Ranking mutations in a minibinder against pteridine reductase

The target is a bacterial pteridine reductase: MTKVVLVTGGAKRIGKSICKKFHENEFSIVCHYNSSEDEAIKLKESLNSIRKDSVEVVQFDLNDINKYGSFCESVIEKFGRIDVLINNASSFYSTPILESRQDAWDDLINSNVKGPHEIIKNLKKNLKENLGVIINLSDAMIIRGMKDYSIYSIAKGGLETLTKSLAKELAPEIRVNAVAPGAILLPTDGSSNEEKLISTIPLGRIGNEEDISSAVFHLYKNEYITGQILRVDGGRSLN

The starting design is a 75-residue minibinder: MSEELRREIEQLDAELADAFQELLMLSINGDGSDNGRDEGQNRRRMAAVREEIRRLSARLAEVERRAAEEDGALQ

Modelled complex:
Amino acid sequence: MTKVVLVTGGAKRIGKSICKKFHENEFSIVCHYNSSEDEAIKLKESLNSIRKDSVEVVQFDLNDINKYGSFCESVIEKFGRIDVLINNASSFYSTPILESRQDAWDDLINSNVKGPHEIIKNLKKNLKENLGVIINLSDAMIIRGMKDYSIYSIAKGGLETLTKSLAKELAPEIRVNAVAPGAILLPTDGSSNEEKLISTIPLGRIGNEEDISSAVFHLYKNEYITGQILRVDGGRSLN
Amino acid sequence: MSEELRREIEQLDAELADAFQELLMLSINGDGSDNGRDEGQNRRRMAAVREEIRRLSARLAEVERRAAEEDGALQ
């Protein structure tokens, strides 16, 4: 039976790389998107040209808090099972302490921690039946603190705590881990100041999306790893 | 170099490190995010951070030139 992965935020960047990584390893892909329909359809068409009927797309806004159940039902319907859940969808923007608003709280919490929690809840039975795996995308830099990003940092910190809590609760049938990316792609204008940033990365380079998707796939494959937050940042967070 | 110039260089280096850190976080999350709410806000914030990096870099280069002149004495 072909294994199935749901990748939230799967149409772009890290999410797309994760979709491609699992697809080349014989998975069927459910690619979730919210507003990036064109990118999701392009990915579906590209991968289906390699292996027919191997990718489906599903639109969902993680702020639709009353619809997680129907979203998860539509996901399962695509291929009849879910074996891997990748919680990659995320909102990210600054919320200076004097300017934070209720709708920013709701959005950043819903996308980064409540959505993952509710999706796991609604997929738990299917994942348990399939001895499934959950991998959450965190952020390597929140442990250093980031000025003006308190709500986002709370959400990602909460996601890391949720990862550990559910690893214990859902064992032995379901493993739960996180990958925390560091510097993956720098929009560059060729300035010398990028050299200063790179010098703070012990491995001496900016990472790429495949560095992340390879780590995600490894956490899927290694059956003795659960409850771990794997920073994939070239060592940057140690500085 | 004077203590004032050394302190100012250290301050500017710290501010640049913070600005580059924010640019990295915006790169990781802003372009890869599929949340329609944050896309325009992140683009505007990235532009603001790039402009801040340019201003800080120019200031740092100026202060470093002054520090070099003080250390080298008159040539």

Every structure and outcome here is a computed prediction, and none has been tested by experiment.

Is a candidate with R to F at position 50 predicted to bind worse than the starting design? No, about equally. In the binder's second helix, R50 only grazes the target's P187, whereas phenylalanine rests against it. An aromatic ring is a reasonable partner for proline, but this contact seems to add little. The starting design remains the parent, the best design so far, on which the next candidate is built.

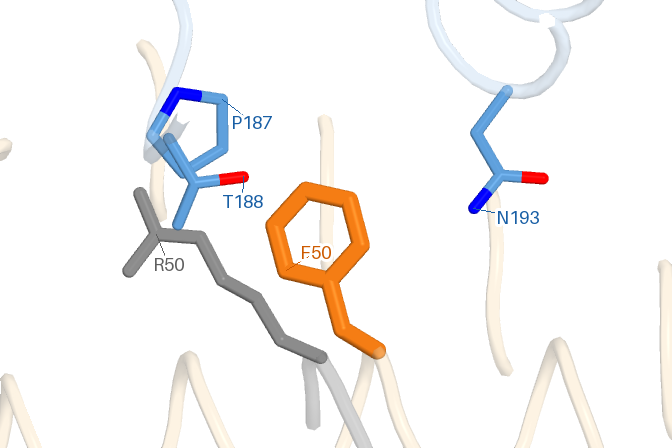
R to F at position 50, with the old side chain in gray, the new one in orange, and the target's P187, T188 and N193 in blue. In every panel, a dashed line is a polar contact in that particular model; the text counts only contacts that most of the models share.

What do D to W at position 18 and S to L at position 27 do to the predicted strength of the complex? Nothing notable. Both lie in the first helix. D18 has no steady partner, while tryptophan lies against the target's M146 and K147. Position 27 keeps its hydrogen bond to the target's R13, made through the binder's backbone. The added contact brings no clear benefit, and neither mutation is kept.

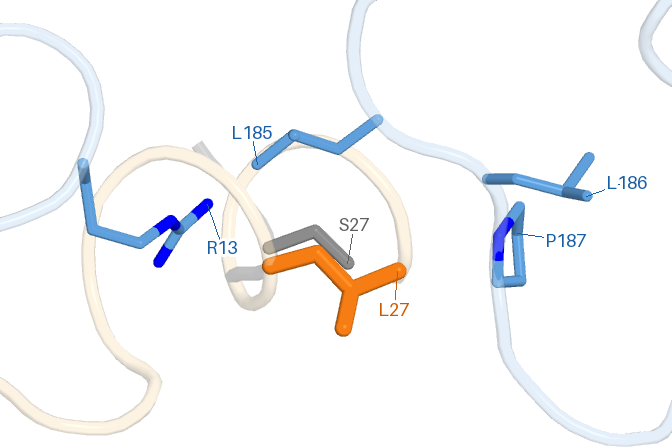
S to L at position 27, beside the target's R13, L185, L186 and P187.

Does M to H at position 25 improve predicted binding? Yes. This first-helix methionine touches the target's F92, M141 and M146; histidine keeps F92 and exchanges the two methionines for Y152. Elsewhere, the binder's D18 gains salt bridges to the target's R144 and R236, although the binder's I28 and R37 lose some contacts. A compact, polar ring may suit these aromatic neighbors, or the gain may come partly from the new bridges. This candidate becomes the parent.

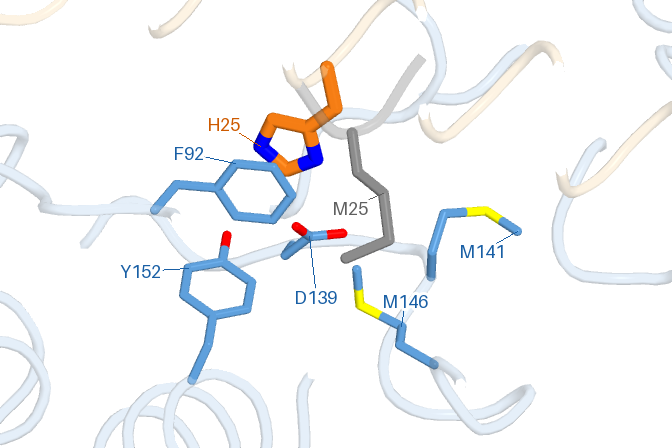
M to H at position 25, among the target's F92, D139, M141, M146 and Y152.

Relative to the parent, would S to K at position 27 be expected to raise or lower binding? Neither; it would likely leave binding unchanged. Serine has no steady contact in this parent, and lysine only brushes the target's R13, D189 and S192. Its positive charge forms no steady salt bridge, which may explain the indifference. The parent stays.

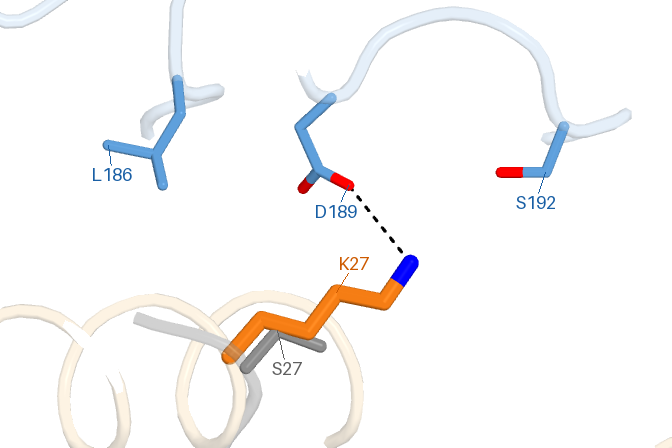
S to K at position 27, near the target's L186, D189 and S192.

Do D to G at position 18 and E to I at position 22 compromise predicted binding? Yes, severely. In the parent, D18 pairs with the target's R144 and R236, and E22 lies against the target's Y149 and hydrogen-bonds to it. The candidate cannot be placed reliably on the target, so there are no new contacts to read. Removing both carboxylates probably costs useful anchors, and glycine may also loosen the first helix, but the effects cannot be separated. Both mutations are dropped.

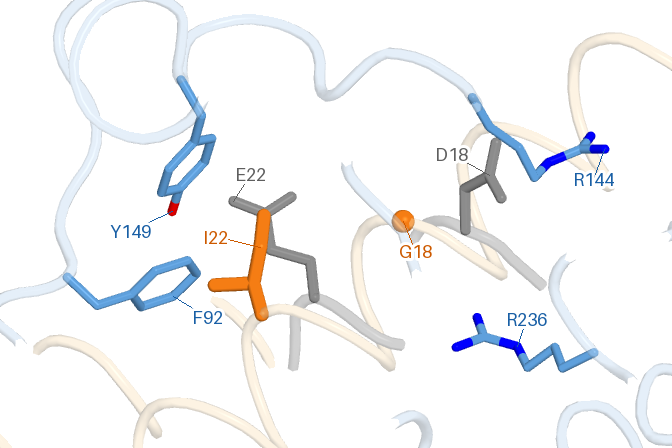
D to G at position 18 and E to I at position 22, with the target's F92, R144, Y149 and R236.

Is the candidate with D to P at position 38 expected to bind worse? No, about equally. D38 touches the target's Y93, while proline finds no lasting partner; meanwhile, the backbone of the binder's I28 gains a hydrogen bond to the target's R13. Proline often disrupts helices, but may be tolerated this near the start of the second one. The parent is unchanged.

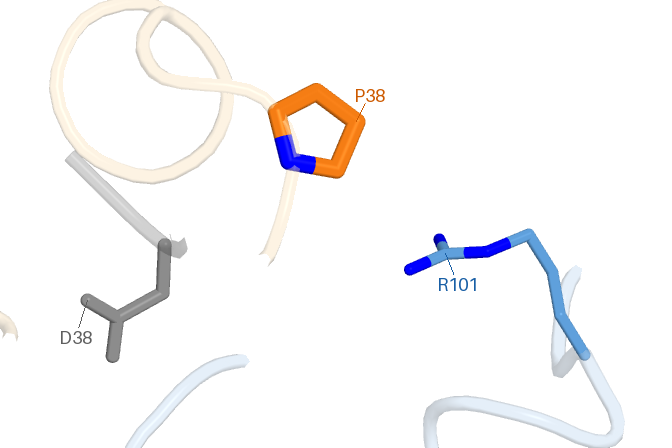
D to P at position 38, with the old binder laid onto the new pose and the target's R101 drawn.

What does F to Q at position 20 do to the modelled strength of the complex? It strengthens it. From the first helix, phenylalanine leans on the target's N193 and L197. Glutamine instead hydrogen-bonds to the target's backbone at N193, K196 and L197, and touches E194 and K196. The binder's A17 also settles against that lysine. This stretch of target apparently offers backbone groups that an amide can satisfy and a hydrocarbon ring cannot. Q20 is carried forward.

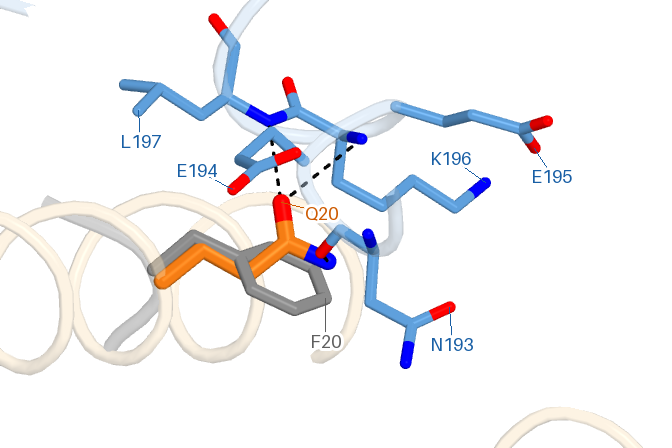
F to Q at position 20, along the target's N193 through L197.

On this new parent, would D to P at position 38 be expected to raise or lower binding? Neither, most likely. Here D38 touches the target's Y93 and hydrogen-bonds to the backbone of F92, but also sits near the target's negatively charged D107. Proline makes no steady contact, so relief from repulsion may offset the lost attractions. The mutation is set aside.

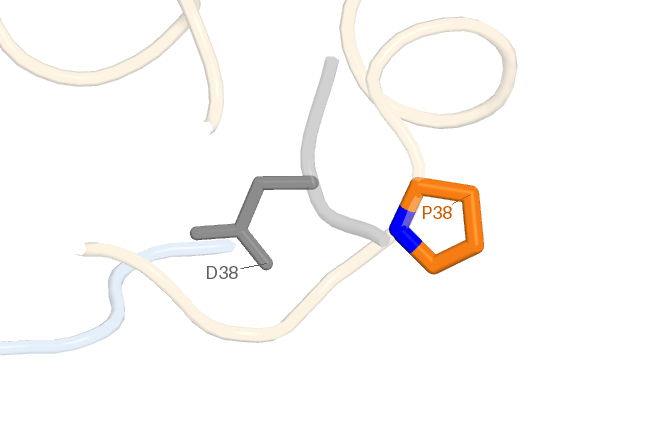
D to P at position 38, with the old binder laid onto the new pose and no target residue close enough to draw.

Do Q to K at position 20 and N to M at position 29 compromise predicted binding? Yes, they do. Lysine keeps the hydrogen bond to the target's backbone at N193 but loses those at K196 and L197. At the end of the first helix, methionine touches the target's F92, as asparagine does. Lysine cannot both donate and accept hydrogen bonds as an amide can, making it a plausible cause, though neither mutation is tested alone. The parent stands.

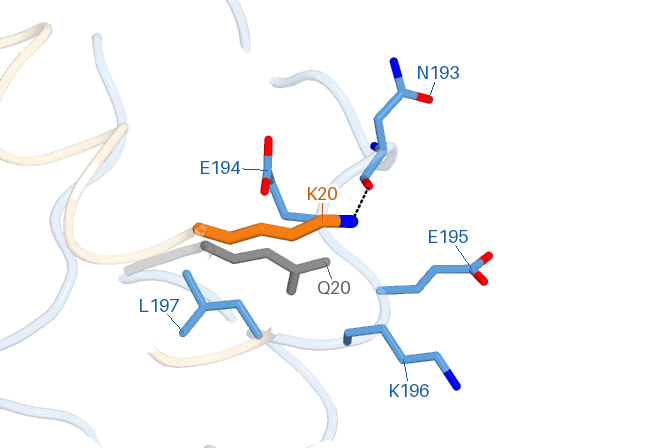
Q to K at position 20, along the target's N193 through L197.

Is the candidate with A to T at position 17 predicted to bind worse? Yes, worse. This first-helix alanine sits against the target's K196, whereas threonine meets L197 and T200. The binder's Q20 loses its hold on the target's K196, although its H25 gains a hydrogen bond to the target's D139. The larger, branched side chain may nudge the helix out of a close fit. Alanine stays.

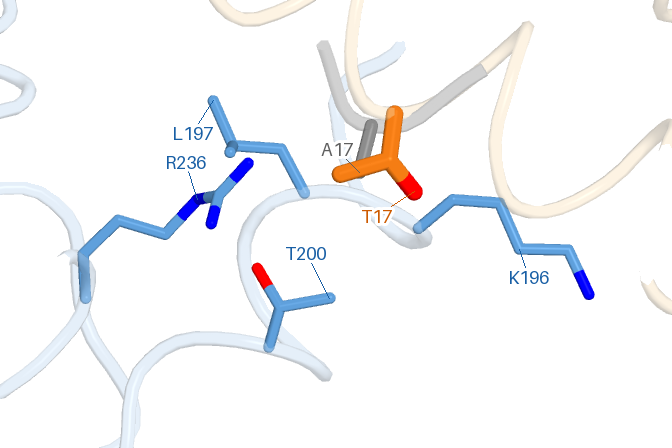
A to T at position 17, near the target's K196, L197, T200 and R236.

What do A to K at position 17 and Q to I at position 41 do to the computed strength of the complex? They weaken it. Position 17 trades the target's K196 for T200, and the binder's D18 loses its salt bridges to the target's R144 and R236. In the second helix, isoleucine preserves glutamine's contact with the target's Y93. A long, positive side chain may fit poorly near the target's lysine and arginines, though isoleucine could share the blame. Neither is kept.

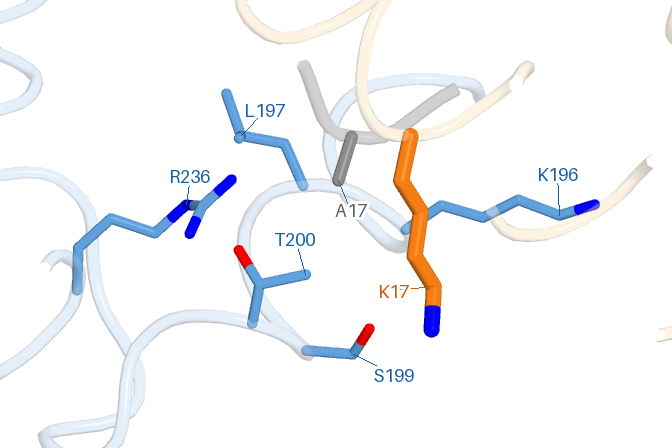
A to K at position 17, near the target's K196, L197, S199, T200 and R236.

Does N to Y at position 29 improve predicted binding? Yes. Asparagine touches only the target's F92, while tyrosine reaches I14 as well. The binder's H25 also gains a hydrogen bond to the target's D139, though its Q21 loses one to the target's R236. The broad ring probably covers this hydrophobic patch better than a small amide does. This candidate becomes the parent.

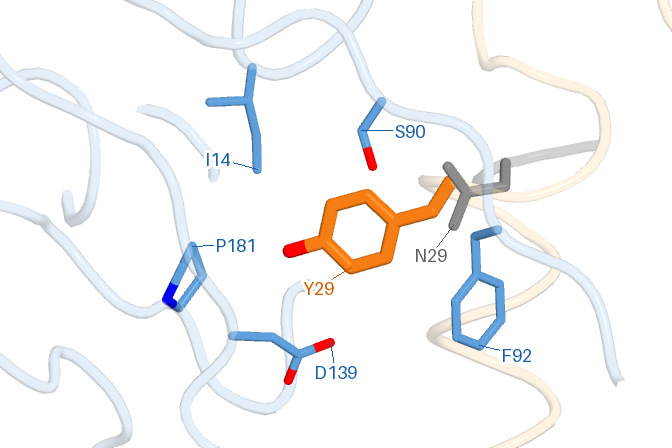
N to Y at position 29, among the target's I14, S90, F92, D139 and P181.

Would H to L at position 25 and L to F at position 26 be expected to raise or lower binding? Lower it, most likely. Both first-helix positions still touch the target's F92, but leucine at 25 loses histidine's contacts with M141 and D139, including the hydrogen bond. The binder's Y29 also leaves the target's I14 for S90 and Y152. Depriving the aspartate of a polar partner may be costly, as may the extra bulk at 26. Both mutations are discarded.

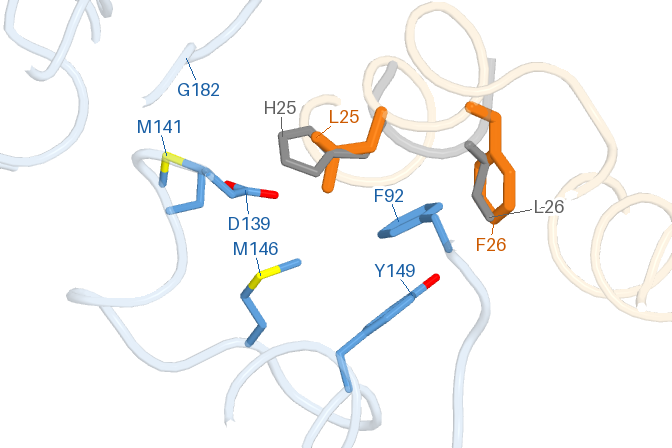
H to L at position 25 and L to F at position 26, with the target's F92, D139, M141, M146 and Y149.

Do S to K at position 27 and G to P at position 36 compromise predicted binding? No, they improve it. Where serine only skims the target's R13 and L186, lysine forms a salt bridge with D189 and bonds to R13 through its own backbone. At the start of the second helix, glycine hardly reaches the target's N34 and S35, while proline rests on S35. The binder's backbone at I28, D31 and G32 also gains hydrogen bonds to the target's R13 or K12. Lysine alone is neutral on an earlier parent, so proline may help by stiffening the turn, but it is never tested alone. Both are carried forward.

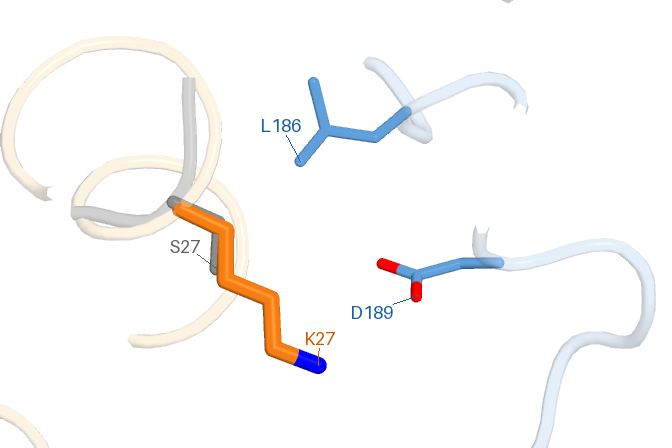
S to K at position 27, beside the target's L186 and D189.

Is the candidate with E to R at position 22 and R to L at position 37 predicted to bind worse? Yes, far worse. Arginine at 22 still touches the target's Y149 but lacks glutamate's hydrogen bond. Leucine at 37 gives up the salt bridge to the target's D103 and finds no replacement. Each helix thus loses a polar anchor, which plausibly explains the drop without showing which matters more. The parent is retained.

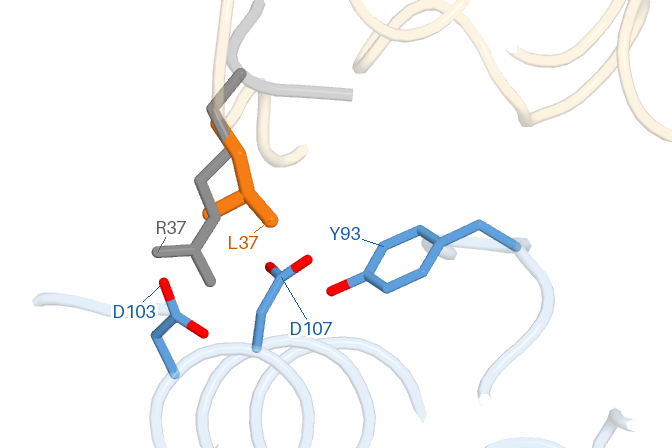
R to L at position 37, near the target's Y93, D103 and D107.

The best design overall carries Q20, H25, K27, Y29 and P36, and is predicted to bind far better than the start: MSEELRREIEQLDAELADAQQELLHLKIYGDGSDNPRDEGQNRRRMAAVREEIRRLSARLAEVERRAAEEDGALQ

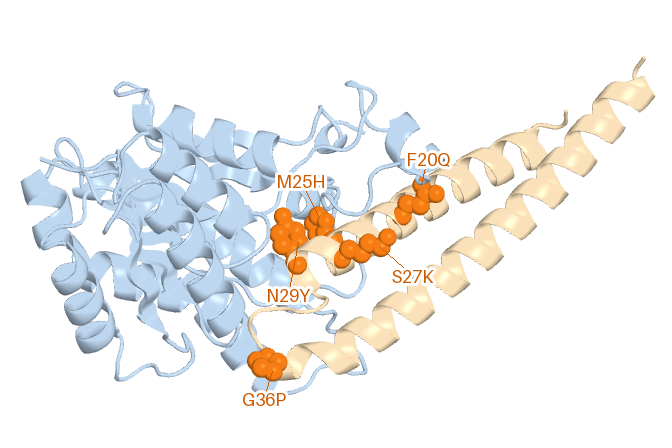
The whole final complex, with the target in pale blue, the binder in pale orange, and side chains that differ from the start as orange spheres.

What, then, does this target want from a binder? Along the first helix, the predictions favor a small residue at 17, an amide at 20 for the target's backbone around K196 and L197, a polar ring at 25 beside its F92 and D139, and a large aromatic at 29 spanning its I14 and F92. They also favor lysine at 27 together with proline at 36, flanking a loop whose D34 and N35 hydrogen-bond to the target. The best design keeps acids at 18 and 22, facing the target's arginines and Y149, and arginine at 37, facing its D103.

The predictions disfavor enlarging position 17, and the pairs of mutations that remove Q20 or H25. The largest predicted losses come when E22 is replaced together with D18 or R37. Extra hydrophobic contact at 18 or 50 brings no evident gain, so the modelled interface appears to reward matched chemistry more than added bulk.